The target is the iron(3+)-hydroxamate import ATP-binding protein FhuC from Pseudomonadota.

Target sequence: MPQDTGANAVLSVYESVLLARMQGRSLKVQDEDLAEVDRALRELGISELGERDIGDLSGGQRQLVGAAQALVQDPEILLLDEPTSALDLHRQIQLLSILRRLARERHMLILAALHDLGQALRFTDEAIMLENGQLIACGPTGEVVTPELLRRVYRVETRIEACSRGQPQLIVEAAT

Starting nanobody, numbered sequentially along the chain: EVQLVESGGGLVQAGGSLRLSCVASGIDISLDQLAWYRQPPGNERDWVATIMNSITFYADSVKGRFTVSRDNAKNTLYLQMNSLEPEDTATYYCWDFDNEIWGQGTLVTVSS

Modelled complex:
Amino acid sequence: MPQDTGANAVLSVYESVLLARMQGRSLKVQDEDLAEVDRALRELGISELGERDIGDLSGGQRQLVGAAQALVQDPEILLLDEPTSALDLHRQIQLLSILRRLARERHMLILAALHDLGQALRFTDEAIMLENGQLIACGPTGEVVTPELLRRVYRVETRIEACSRGQPQLIVEAAT
Amino acid sequence: EVQLVESGGGLVQAGGSLRLSCVASGIDISLDQLAWYRQPPGNERDWVATIMNSITFYADSVKGRFTVSRDNAKNTLYLQMNSLEPEDTATYYCWDFDNEIWGQGTLVTVSS
Repeated sequence: MPQDTGANAVLSVYESVLLARMQGRSLKVQDEDLAEVDRALRELGISELGERDIGDLSGGQRQLVGAAQALVQDPEILLLDEPTSALDLHRQIQLLSILRRLARERHMLILAALHDLGQALRFTDEAIMLENGQLIACGPTGEVVTPELLRRVYRVETRIEACSRGQPQLIVEAAT
Repeated sequence: EVQLVESGGGLVQAGGSLRLSCVASGIDISLDQLAWYRQPPGNERDWVATIMNSITFYADSVKGRFTVSRDNAKNTLYLQMNSLEPEDTATYYCWDFDNEIWGQGTLVTVSS
């Protein structure tokens, strides 16, 4: 099995994000490229990791650096497979909040595979629900992540209520 | 520049009605989870109502009297307040959960 991190072990976080920026771009680093790297690190709240060796990072820190590497390329479409899986709850919320804001600010399409239905309800504009490879529902998340469909597809009893602060919450009551 | 601006507040007699508006500029709020809050004089800001797509939620104190709605063509959130009581006196704020921004507030005073 190849060592995927061998070359990465000698790079700082800053250098790794800059390298991602330069893929498909000019061979000379411009001031704009440095500014974009700085912005990506700030937006993900990891500027303090900039001088750390990428090989020394925790799984969660590496996941945030990976997000920075993707963002610094200025994509029109960003595909993420379980982007919070290695993060603690605090950082999961932080990352999802950042991604939602960036999708709007940069007019970016972000498609993320998420297992946490409550996070999907809270942080996504639209959802696609599949069962056995078939499309069950697609549309605004509040019309897709519903007690009826969750009973049918996930076999759980749920309800959606606003908490005392007004935020809609998915409440899982029982398996069916 | 991104902002939410409330309007429609004022002085109204108990039992009366008022409609508040919250107009968004610099952002499109058509898919956002949106809410109204209120801050009674000398008290903390309390949740009033939330709209998520076509689904609405209300604090117990306003159920049956207040209706939250929106007009996506006008990029505007509304709060229809009926059967107003002096306890409804407060500065009313709109909140966008998705963009995490507050409006400036509009004062509603309900006289007895």

The complexes described here and their binding outcomes are all computed predictions, not measurements.

The first mutant, F97L in the binder's CDR3, underperforms the starting design in silico by a wide margin. F97 lies against G166 and Q167 on a target strand, whereas the leucine version yields no reliable docked structure. The flat ring may cover this stretch better than a branched side chain can.

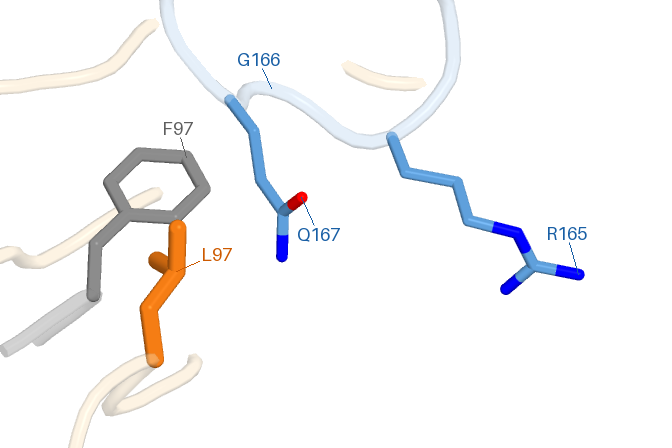
F97L near target R165, G166 and Q167, with the old side chain in gray, the new one in orange and target residues in blue. The close-ups each come from a single predicted structure, whose polar contacts are dashed; the text follows the consensus of the predictions, so the two can differ.

F57Y, in CDR2, underperforms the start in silico. F57 spans target I160, E161, A162 and P168, but tyrosine keeps only I160 and P168. Binder Q33 also shifts its hydrogen bond from the backbone of target L121 to that of R122, and both Q33 and binder T50 leave P168. Accommodating the hydroxyl may disturb the surrounding fit.

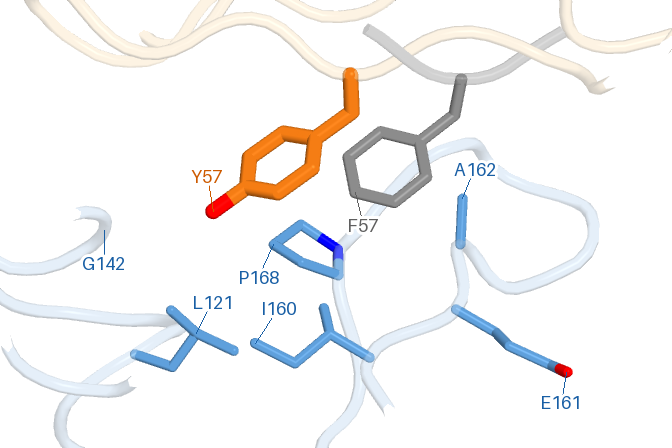
F57Y with target L121, G142, I160, E161, A162 and P168.

With M52W in CDR2, the mutant outperforms the start in silico and becomes the best design so far. Tryptophan retains methionine's contacts with target L121 and P168 and extends to T141 and G142, probably filling the space more completely. Elsewhere, binder L31 reaches target P140, and binder N99 gains a hydrogen bond to target R104.

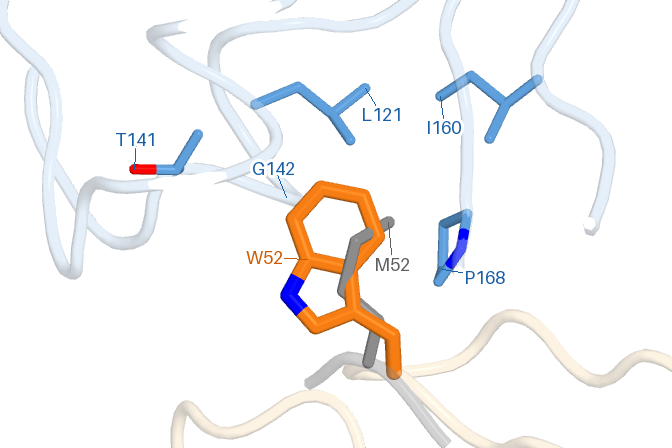
M52W with target L121, T141, G142, I160 and P168.

I55Y, also in CDR2, outperforms the M52W design in silico and is carried forward with it. Isoleucine has no lasting contact with the target, while tyrosine rests against target I160. The longer aromatic side chain seems to bring an idle position onto a hydrophobic surface.

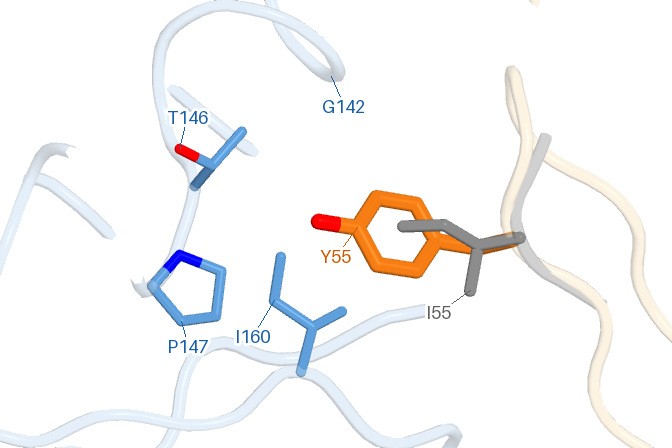
I55Y with target G142, T146, P147 and I160.

The CDR2 mutant T50I heavily underperforms the best design so far in silico. T50 hydrogen-bonds to the backbone of target G166 and touches P168. Isoleucine is bulkier and has no hydroxyl to make that bond, and either difference could explain why no dependable binding pose emerges.

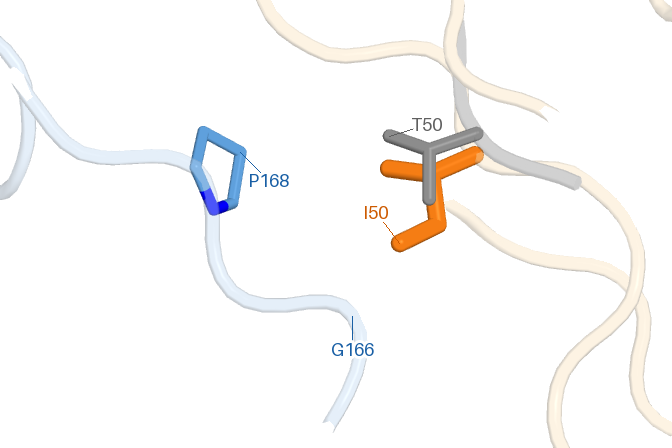
T50I with target G166 and P168.

E100L, in CDR3, underperforms in silico. The binder's E100 forms a salt bridge with the target's R100, and leucine makes no consistent contact in its place. Binder N99 also stops packing against target R104. This arginine-bearing helix appears to suit an acidic partner better than a hydrophobic one.

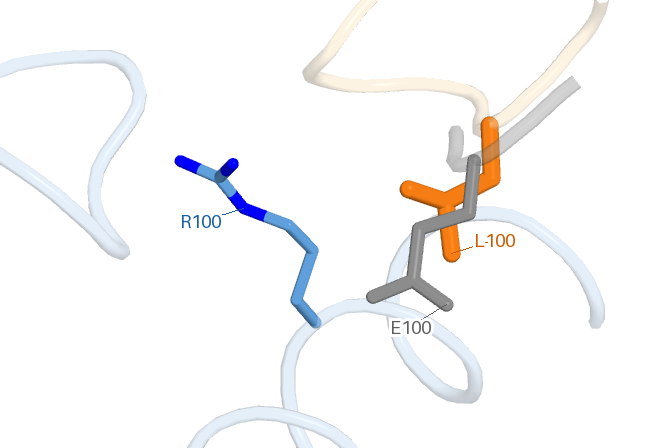
Binder edit E100L with target R100.

In CDR1, the edit L31N gives a mutant that underperforms in silico. Leucine touches target D125 and P140, while asparagine keeps only P140. Binder W52 picks up target I160, but that apparently does not make up for the reduced coverage at position 31.

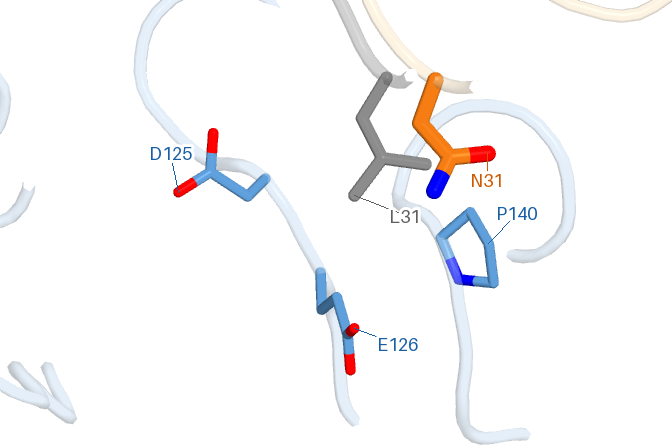
L31N with target D125, E126 and P140.

F57K underperforms the best design so far by a large margin in silico. Lysine forms a salt bridge with target E161 and still touches A162, but gives up the ring's packing against I160 and P168. An exposed charge pair is likely a poor exchange for covering those hydrophobic side chains.

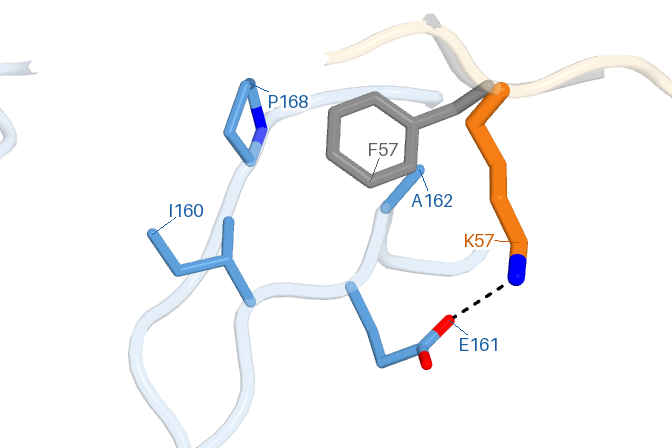
F57K with target I160, E161, A162 and P168.

Y55L produces a mutant that underperforms in silico. Leucine meets target I160 just as tyrosine does, so the contacts alone do not explain the difference. The broader face of a ring may matter here.

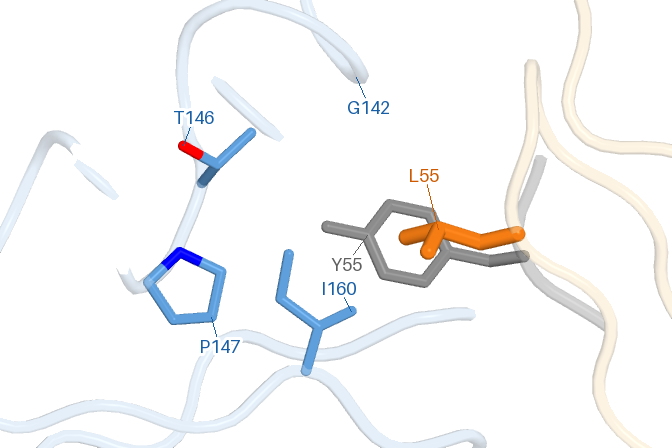
Y55L with target G142, T146, P147 and I160.

With F97I, the design underperforms in silico. Isoleucine stays on target Q167 but loses G166, which binder T50 now packs against. Binder Q33 loses its hydrogen bond to Q167, and binder D98 moves away from both its salt-bridge partner, target R104, and the like-charged D125. Together with F97L, this suggests that the ring helps seat the neighboring residues.

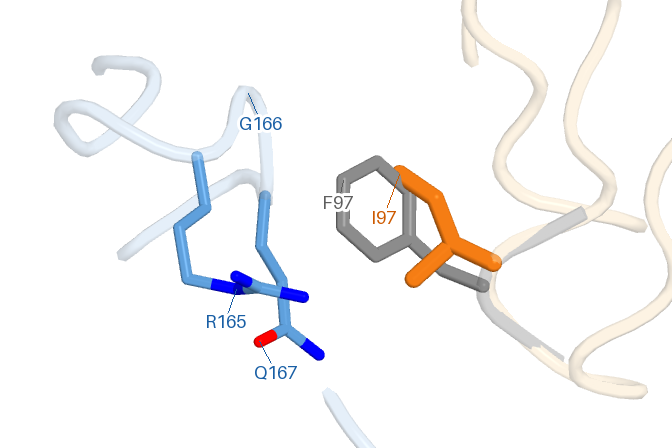
F97I with target R165, G166 and Q167.

D32S, in CDR1, strongly underperforms in silico. D32 forms a salt bridge with target R104 while sitting near the negative D125, and serine keeps no stable contact. Binder L31 also loses target P140, and binder Q33 and N99 lose hydrogen bonds to the target's L121 backbone and R104, respectively. The salt bridge seems to anchor this region and to outweigh any repulsion from D125.

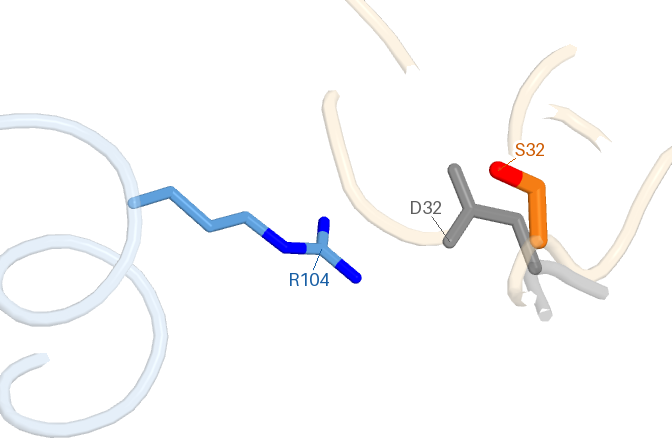
D32S with target R104.

The mutant Y55Q underperforms the best design so far in silico. Where tyrosine sits against target I160, glutamine only grazes I160 and G142. A flexible, polar side chain probably offers this hydrophobic spot too little surface.

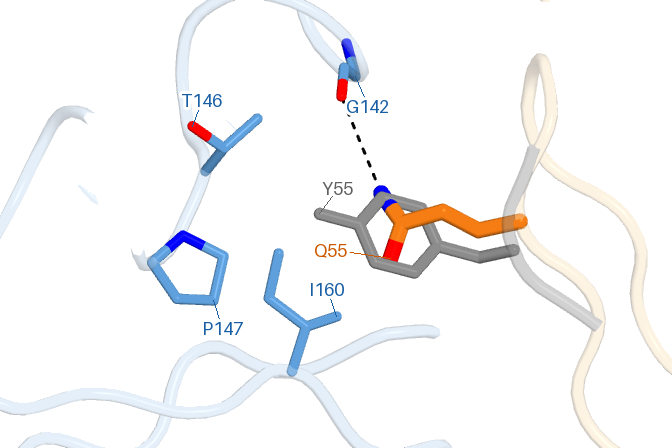
Y55Q with target G142, T146, P147 and I160.

For F57R, the mutant underperforms in silico by a wide margin. Phenylalanine's packing across target I160, E161, A162 and P168 gives way to a complex too uncertain to interpret. As with lysine, a positive charge near E161 does not appear to replace the ring.

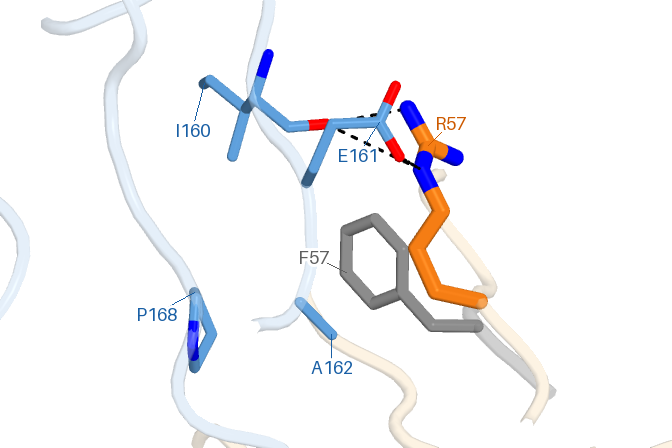
F57R with target I160, E161, A162 and P168.

L31F underperforms in silico. Phenylalanine retains target P140 but loses leucine's contact with D125, and binder W52 slips off target T141. Since the polar asparagine and the larger, hydrophobic phenylalanine both lose D125, leucine's shape may count for more than hydrophobicity alone.

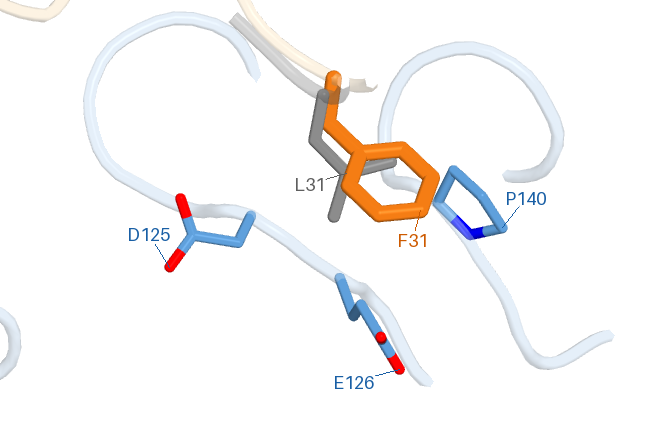
L31F with target D125, E126 and P140.

With F57V, the mutant greatly underperforms in silico. No trustworthy pose is obtained, so its contacts cannot be compared. Valine is hydrophobic but presumably too short to span the target surface from I160, E161 and A162 to P168 as phenylalanine does.

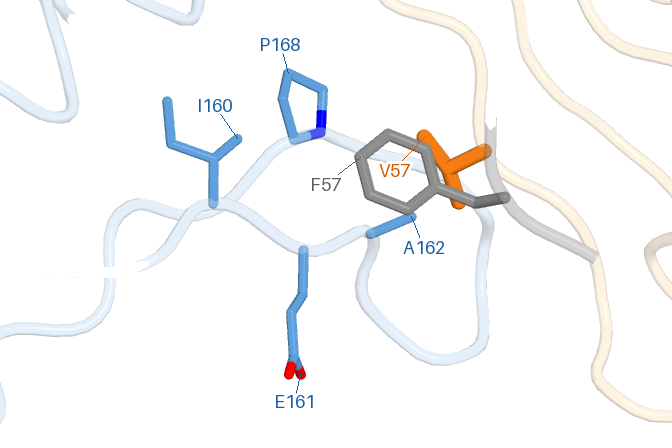
F57V with target I160, E161, A162 and P168.

W52Y roughly matches the best design so far in silico, and tryptophan stays. Tyrosine keeps target L121, G142 and P168 but loses T141, while both it and binder N53 gain hydrogen bonds to the G142 backbone. These polar contacts may offset the smaller ring.

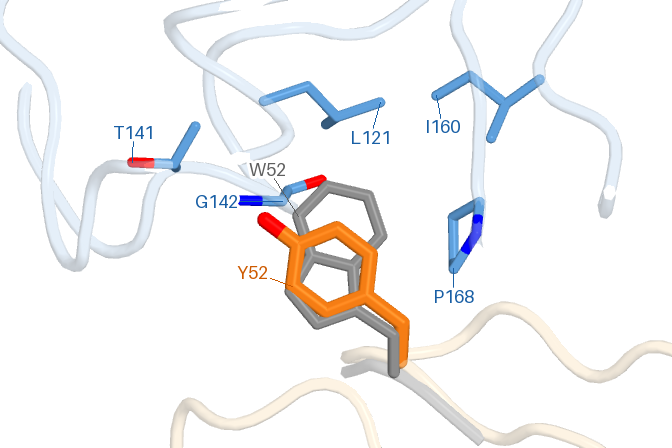
W52Y with target L121, T141, G142, I160 and P168.

The best design overall carries M52W and I55Y. It far outperforms the start in silico, although confidence in its predicted interface is only moderate.

Final sequence: EVQLVESGGGLVQAGGSLRLSCVASGIDISLDQLAWYRQPPGNERDWVATIWNSYTFYADSVKGRFTVSRDNAKNTLYLQMNSLEPEDTATYYCWDFDNEIWGQGTLVTVSS

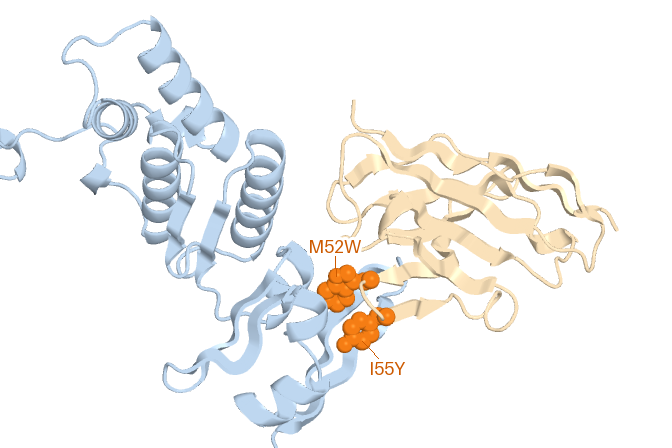
The whole final complex, with the target in pale blue, the binder in pale orange and the side chains that differ from the start as orange spheres.

Against this target, the predictions favor aromatic side chains over the surface formed by its L121, T141, G142 and the strands carrying I160 and P168. Binder position 52 does about equally well with tryptophan or tyrosine, and position 55 prefers tyrosine against I160. Position 57 favors phenylalanine over every replacement tried, even tyrosine, and position 97 favors phenylalanine over leucine or isoleucine against G166 and Q167.

The predictions also favor acidic partners for the target's helical arginines, with binder D32 facing R104 and binder E100 facing R100. Threonine suits binder position 50, where it hydrogen-bonds to the target's G166 backbone, and leucine suits position 31, beside target D125 and P140. Binder Q33, Y37, W47 and D98 also contact the target in the model, but their importance is untested. For predicted binding, the changes to avoid are removing either of the acids at 32 and 100, putting isoleucine at 50, and trading the interface rings for aliphatic or charged side chains, even when the trade creates a new salt bridge.